# Design review of a nanobody against a Pseudomonas ferredoxin subunit

An arginine on a strand of the target was the most distinctive residue of this site: the starting nanobody met it with a salt bridge, hydrogen bonds and two aromatic rings. The target was a Pseudomonas protein described as the ferredoxin subunit of a nitrite reductase or a ring-hydroxylating dioxygenase.

Target sequence: MDFEKTVARSALPEGGKVVVEVRGHSILLCRLQGQVLAVQNRCTHAGSRLDSGLIAEGSIRCPLHGVRFDLHTGQCLNVRLGCAPLKCFATRETGDHIEVEAIEH

Starting nanobody sequence: QVQLQESGGGLVQAGGSLRLSCAASGSTFNILAMDWDRQAPGKQRELVATIFSDGITDYADSVKGRFTISRDNAKNTVYLQMNSLKPEDTAVYYCNAFQQVGRGAFKYYWGQGTQVTVSS

This is the structural model for those sequences.
């Protein structure tokens, strides 16, 4: 599994979000209870970017229609909508930086 | 600001019914979605039902066919009709609202919760 160096640890405080690009994927990084989570930065309902949405109770709400996605699994919690799961990416913290799984586009 | 007030919880025998209410007051413009979530003792909070601003509804698999979310726009109130209740439905039920307050600006609001207890 390849990892790519992204932002500094300080760029992602608890409860924060930041967008990174890795191998053509737009990825939303979040810090929840100390853990770095990474999901595709594109809602699978209508294609909106997720970075301006809100996080609560381990999920993110898409800013366009308010569809909820679990940040640990990427699953769409509004199951009747039939949205595909968000792609999730492995992360690790090495030294001062956050590294993200580099998956080919 | 939006304030949410839940009501309608209580103790009921398995197979019974309850209707929860969530009254929204204040600046209720541009609410994109309202949910019912629940949290049982020792468990994480889970999404139960959603009603979107366009009227589309959605349900967790565990309650599908038994629970119905609805909205009365005249009263700014969302309801959760809970039928065929099971002991597994015992939880504190929370109402929440997701509001757009500006370009790229959003707020979440949560009620204080109402207890539902289903006895066997």
């Amino acid at each position: 599994m390849d990892f790519e160096k992204t932002v500094a640890r300080s760029a992602l405080p608890e409860g924060g979000k930041v967008v990174v690009e890795v191998r053509g994927h737009s990825i939303l990084l979040c810090r929840l209870q100390g853990q770095v989570l990474a999901v595709q930065n594109r809602c699978t309902h209508a294609g909106s970017r997720l970075d301006s949405g809100l996080i609560a109770e381990g999920s993110i709400r898409c800013p366009l229609h308010g569809v909820r996605f679990d940040l640990h699994t990427g699953q769409c919690l509004n199951v009747r909508l039939g949205c595909a799961p968000l792609k999730c990416f492995a992360t690790r913290e090495t030294g001062d930086h956050i590294e993200v799984e580099a998956i080919e586009h | 600001q939006v304030q949410l007030q839940e009501s309608g919880g209580g103790l009921v025998q398995a197979g019974g019914s309850l209707r929860l209410s969530c009254a929204a007051s204040g600046s209720t413009f541009n609410i994109l979605a309202m949910d019912w979530d629940r949290q049982a003792p020792g468990k994480q909070r889970e999404l139960v039902a959603t009603i979107f601003s366009d009227g589309i509804t959605d349900y967790a698999d565990s309650v599908k066919g038994r629970f119905t979310i609805s909205r009365d726009n005249a009263k700014n109130t969302v309801y959760l009709q809970m039928n065929s209740l099971k002991p597994e439905d015992t939880a504190v039920y929370y109402c929440n609202a997701f509001q757009q307050v500006g370009r790229g600006a959003f707020k979440y609001y949560w009620g204080q919760g109402t207890q539902v207890t289903v006895s066997s």

All structures and outcomes here were predicted by a structural model and, however plausible, have not been checked by experiment. Numbering runs sequentially along each chain and follows no antibody scheme.

That arginine, R61, shared the target's strands with L54 and a second arginine, R68, while loops supplied P63, H65 and the stretch from L77 to L81. Each candidate carried one or more replacements in the nanobody and was compared with the parent sequence, meaning the best design at that point.

Candidate 1. D35S, in CDR1, made the modelled interaction much weaker. The aspartate had formed salt bridges with target R61 and R68, and with serine the nanobody could not be placed reliably. In this parent sequence, the negative charge apparently helped hold the two arginines.

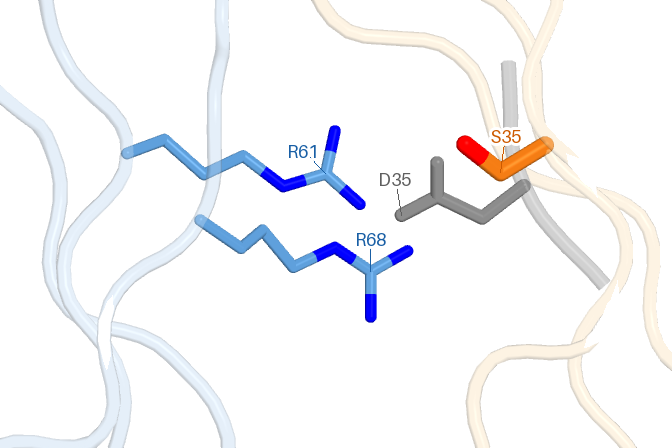
D35S is shown with target R61 and R68, with the old side chain in gray, the new one in orange and target residues in blue. Each close-up shows one of several predicted models, with close polar atoms joined by dashes; some don't hold up in repeat predictions, and the text doesn't count them.

Candidate 2. With D35W+F98W+Y108K, the modelled interaction became far weaker. All three original residues had touched target R61, and the two CDR3 rings had also rested on target L54. No dependable pose emerged. Removing an acid and adding a lysine near an arginine may have been unfavorable, as may the bulk of two tryptophans, but the effects could not be separated.

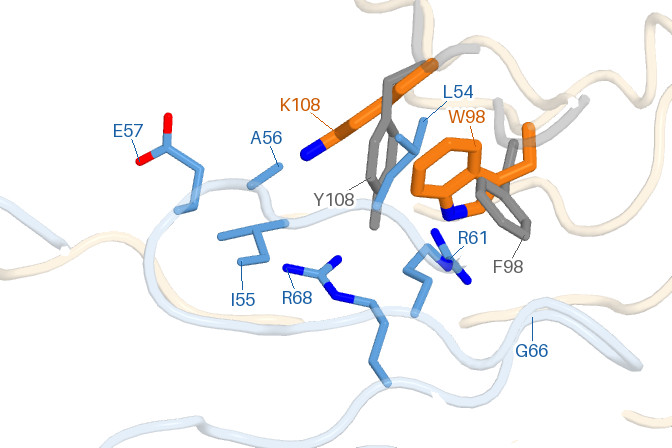
F98W+Y108K is overlaid on the parent's pose, with target L54, R61, G66 and R68.

Candidate 3. Y108Q, in CDR3, greatly weakened the modelled interaction. Tyrosine had lain against target L54, A56 and R61 and hydrogen-bonded to the arginine, whereas the glutamine variant found no clear position. Glutamine can also form hydrogen bonds, so the loss of nonpolar surface was the likelier cause.

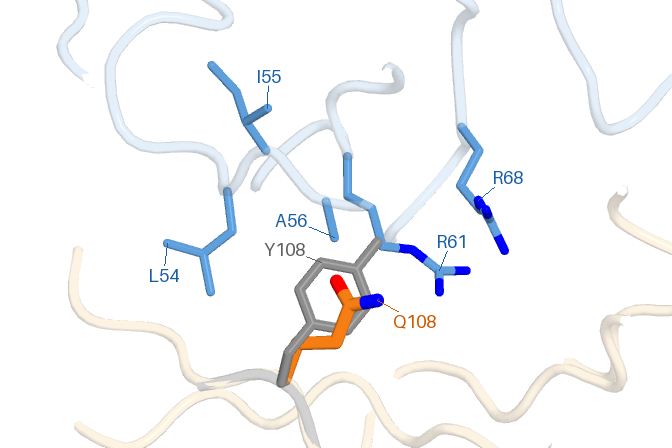
Y108Q is overlaid on the parent's pose beside target L54, A56 and R61.

Candidate 4. The modelled interaction was much weaker after D58S, in CDR2. The aspartate had contacted target N78 and R80, with hydrogen bonds to N78 and to the backbone of V79 and R80. With serine the complex became uncertain, plausibly because a shorter, neutral side chain could not maintain that network.

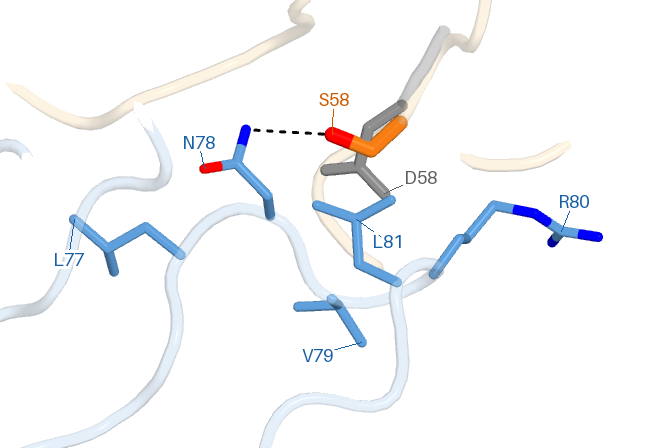
D58S appears beside the target loop from L77 to L81.

Candidate 5. F106L, in CDR3, left the modelled interaction far weaker. Phenylalanine had covered target S52, L54 and P63, and leucine gave no trustworthy arrangement. Both are hydrophobic, so that property alone was evidently insufficient here.

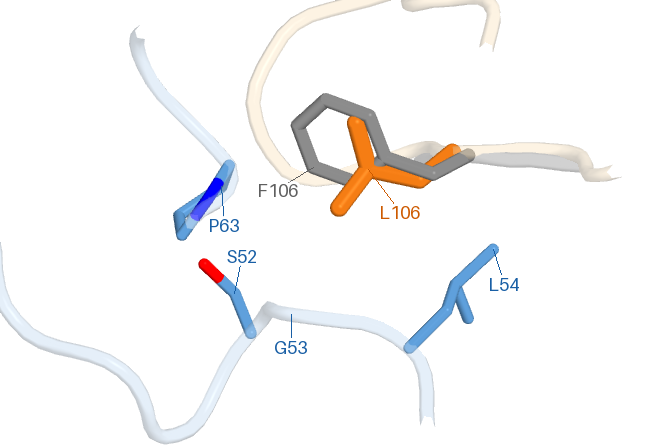
F106L is shown with target S52, G53, L54 and P63.

Candidate 6. L32Q, in CDR1, weakened the modelled interaction sharply. Leucine had only grazed target P63, L64 and H65, yet the glutamine variant had no reliable placement. Such light contacts did not explain so large a loss.

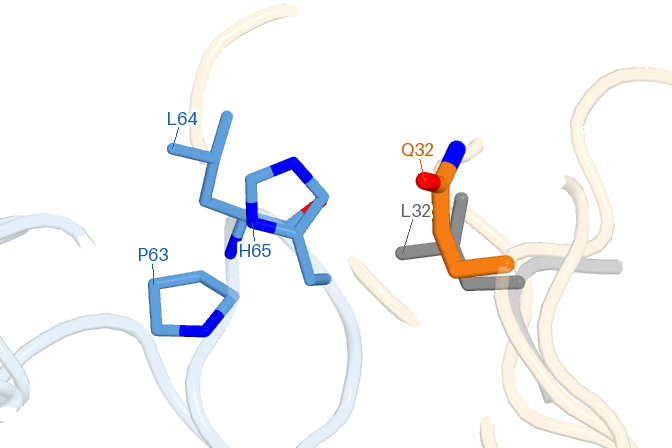
L32Q appears next to target P63, L64 and H65.

Candidate 7. Y108I made the modelled interaction stronger and was carried into the parent sequence. Isoleucine kept the packing against target L54 and R61 while giving up the A56 contact and the hydrogen bond to R61. Together with the glutamine result, this suggested that the position favored a compact nonpolar group against the target's leucine and the hydrocarbon part of its arginine.

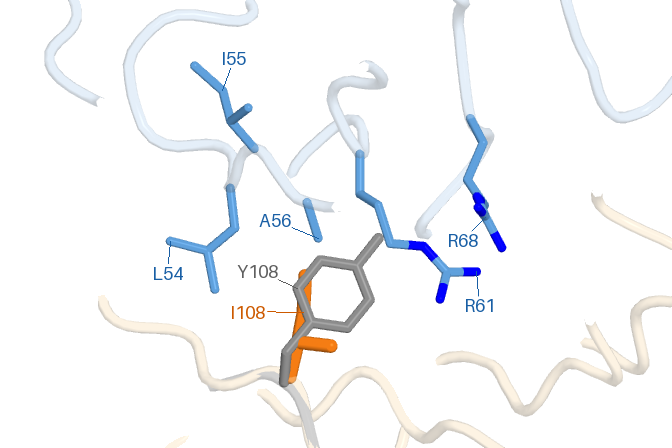
Y108I is shown with target L54, A56 and R61.

Candidate 8. D58I produced a far weaker modelled interaction. Isoleucine could make none of the aspartate's side-chain hydrogen bonds to target N78, V79 and R80, and the pose was unresolved. With both a small polar and a hydrophobic replacement faring badly, the carboxylate itself seemed to matter.

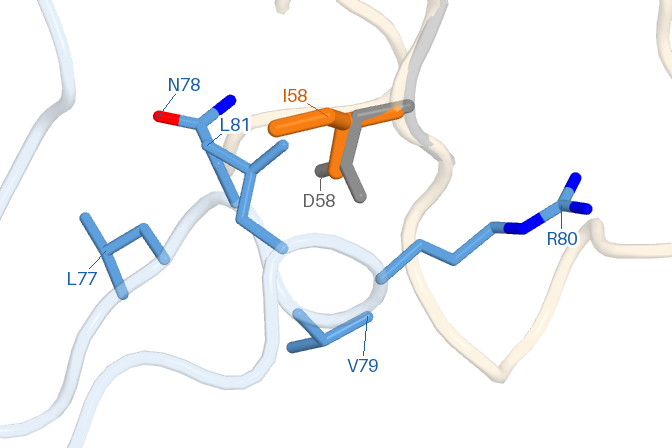
D58I is overlaid on the parent's pose near target N78, V79 and R80.

Candidate 9. G104A, in CDR3, left the modelled interaction essentially unchanged and was not kept. Alanine, like glycine, only brushed target S52, so the added methyl group appeared to offer little. Elsewhere, nanobody F52 lost its contact with target H65 at no evident cost.

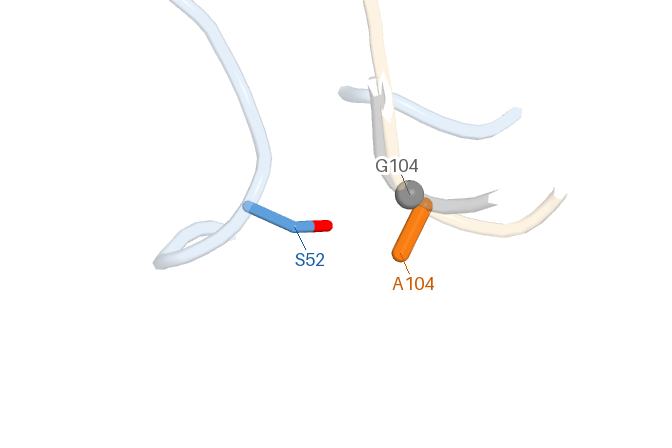
G104A appears beside target S52.

Candidate 10. F106L, now in the parent sequence carrying I108, again made the modelled interaction much weaker. The ring's contacts with target S52, L54 and P63 gave way to an uncertain complex. The change at nanobody position 108, which shared target L54, had not made leucine acceptable.

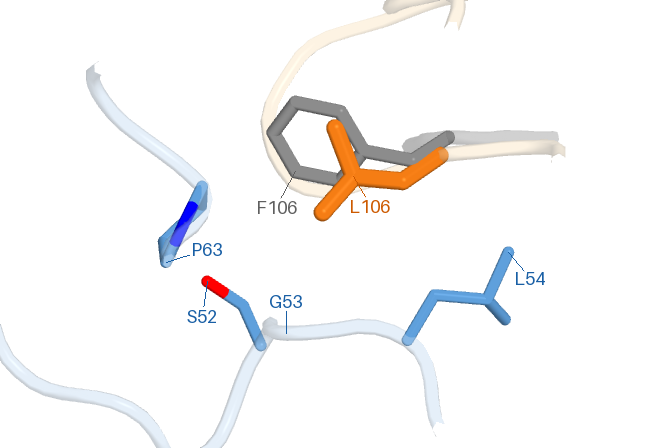
F106L is drawn against target S52, G53, L54 and P63.

Candidate 11. After I56W, in CDR2, the modelled interaction was far weaker. Isoleucine had made only marginal contact with target L81, and the tryptophan variant could not be positioned with confidence. A large ring may have fitted this edge poorly, although the contacts did not establish that.

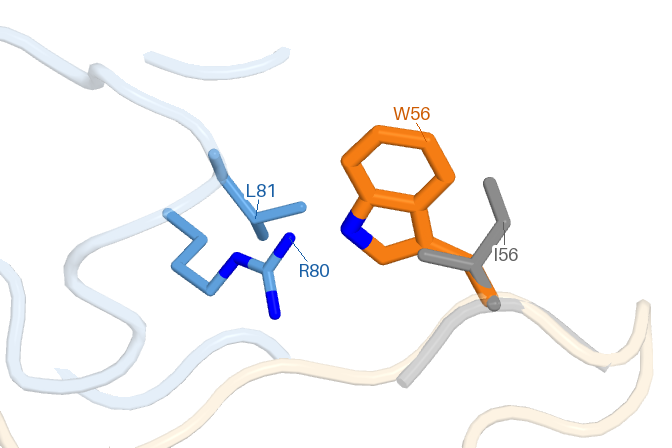
I56W is overlaid on the parent's pose beside target R80 and L81.

Candidate 12. F98N+K107L+I108D, all in CDR3, greatly weakened the modelled interaction. Nanobody F98 had lain across target L54, R61, P63 and G66, I108 had met L54 and R61, and K107 had skimmed L54. No credible pose remained. Making two packing residues polar probably cost more than an acid near R61 could repay, but no single replacement could be blamed.

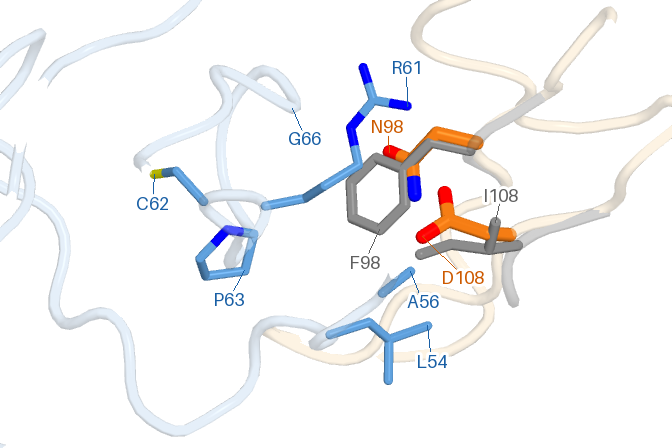
F98N+I108D is overlaid on the parent's pose, with target L54, R61, P63 and G66.

Candidate 13. With Y59R, in CDR2, the modelled interaction grew stronger, and this became the parent sequence. Tyrosine had scarcely reached target V79 and R80, whereas the new arginine lay against R80. The closer packing may have outweighed the repulsion between two positive charges.

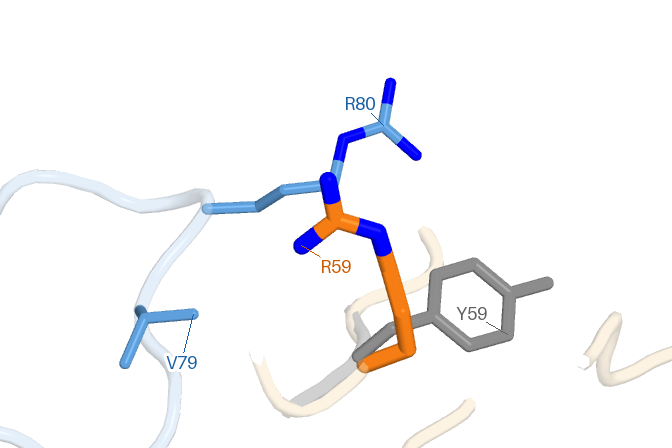
Y59R is shown with target V79 and R80.

Candidate 14. D35S, this time alongside R59 and I108, strengthened the modelled interaction and was kept. The salt bridges to target R61 and R68 were reduced to a faint touch on R68. Elsewhere, nanobody R45 gained a salt bridge with target E57 and nanobody N96 a hydrogen bond to target R68, while nanobody F98 lost contact with target P63. The new polar contacts may have compensated for the missing charge. Since the same replacement had been very costly in candidate 1, its effect depended on the rest of the sequence.

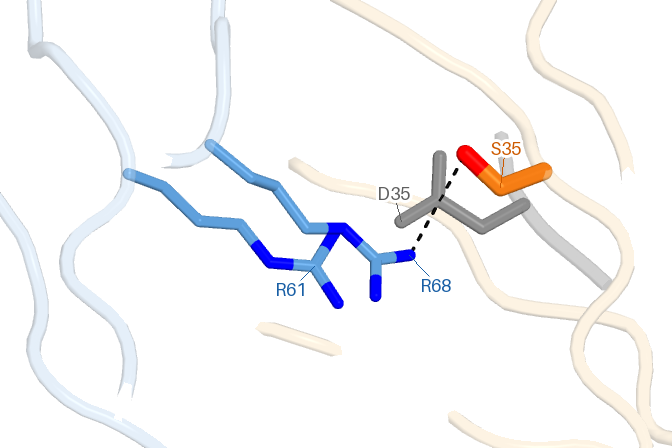
D35S appears with target R61 and R68.

Candidate 15. T50R+G104A+F106Y gave a much weaker modelled interaction. The nanobody took a different pose, in which CDR2 position 50 traded its hydrogen bond to target N78 for one to the backbone of target S52. Nanobody A104 met target G47, and Y106 lay on target P63 and L64, without the former S52 and L54 contacts. G104A had been neutral in an earlier parent sequence, which cast suspicion on the other two replacements without isolating either.

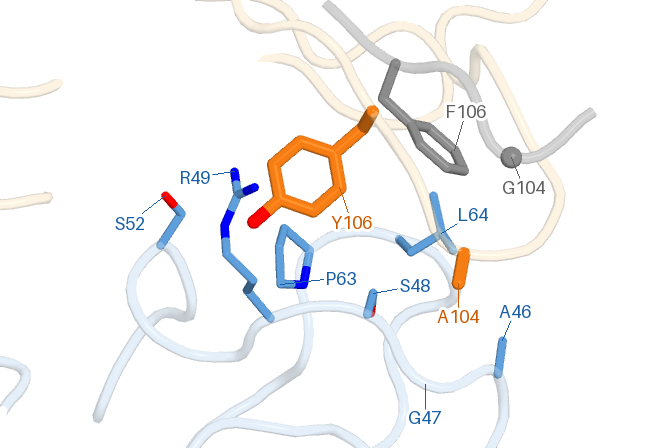
F106Y+G104A is shown with target G47, S52, P63 and L64, the parent nanobody overlaid on the new pose.

Candidate 16. R59Q+F106V+I108L gave a stronger modelled interaction, and all three entered the parent sequence. Glutamine hydrogen-bonded to target R80 and removed the like charge beside it. Valine kept target L54 and P63 while exchanging S52 for G53, and leucine preserved the packing on target L54 and R61. Nanobody L32 also settled against target H65, and nanobody F98 against target C62. Relief of repulsion was a plausible contributor, but the gain belonged to the set. The contacts did not explain why position 106 accepted valine here after rejecting leucine earlier.

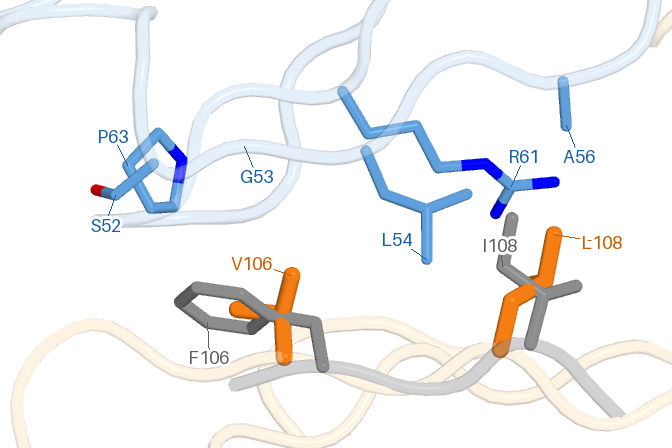
F106V+I108L is shown with target G53, L54, R61 and P63.

Candidate 17. The modelled interaction became far weaker with L108F. The ring kept target L54 and reached A56 but lost R61, and nanobody N96 lost its hydrogen bond to target R68. As with the original tyrosine, an aromatic ring seemed to suit this position less well than a branched aliphatic side chain.

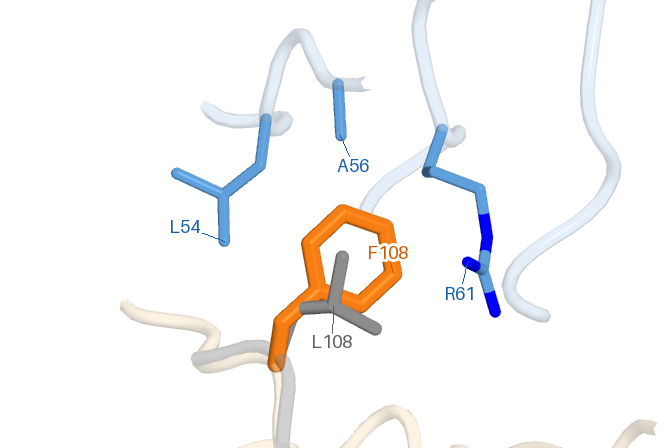
L108F appears beside target L54, A56 and R61.

Candidate 18. I56F weakened the modelled interaction severely. Isoleucine had lightly touched target L81, and with phenylalanine no convincing complex was predicted. This matched the tryptophan result and suggested a poor tolerance for aromatic bulk, though the cause was not visible in the contacts.

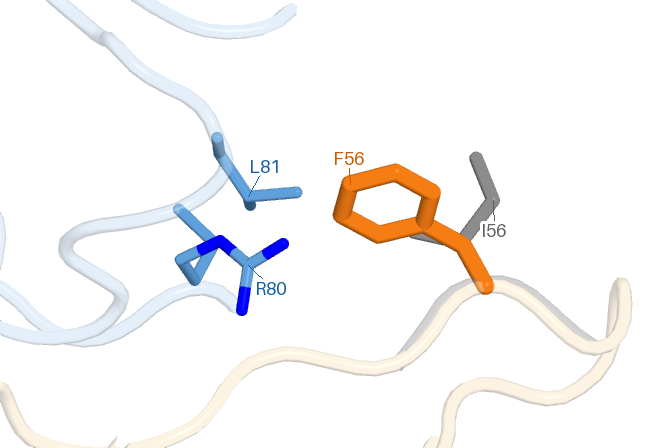
I56F is overlaid on the parent's pose near target R80 and L81.

The best design overall was candidate 16, which differed from the start by D35S+Y59Q+F106V+Y108L. Its modelled interaction was far stronger than the starting nanobody's, and its interface was predicted with confidence.

Final nanobody sequence: QVQLQESGGGLVQAGGSLRLSCAASGSTFNILAMSWDRQAPGKQRELVATIFSDGITDQADSVKGRFTISRDNAKNTVYLQMNSLKPEDTAVYYCNAFQQVGRGAVKLYWGQGTQVTVSS

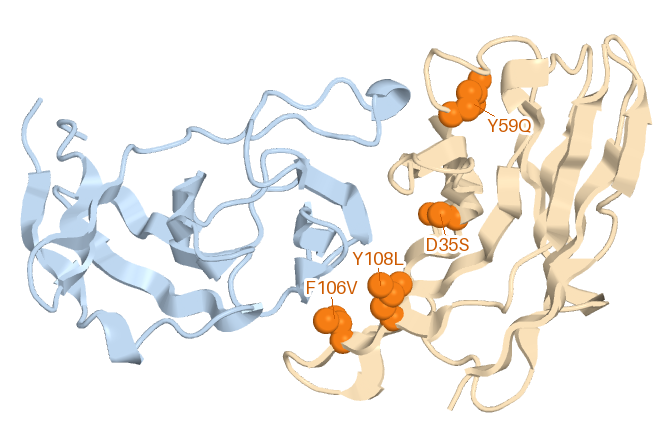
The whole final complex is shown with the target in pale blue, the nanobody in pale orange and the side chains that differ from the start as orange spheres.

Over target L54, R61 and P63, the predictions favored a nonpolar CDR3 surface: phenylalanine at 98, isoleucine or leucine at 108, and at 106 either phenylalanine or, alongside Q59 and L108, valine. The target's two strand arginines also had polar partners in the best design, where nanobody N96 hydrogen-bonded to both, while D37 formed a salt bridge and S35 a hydrogen bond with R68. Serine at 35 was favored only after positions 59 and 108 had changed.

Along the target loop from L77 to L81, the predictions favored aspartate at nanobody position 58 and a long polar side chain at 59, with neutral glutamine in the best combination. Nanobody L47, T50 and F52 also held this loop, although, like D37, N96 and F98, they were never varied alone. The predictions argued against aromatic rings at 56, glutamine at 32, leucine at 106, phenylalanine or polar residues at 108, and giving up the carboxylate at 58.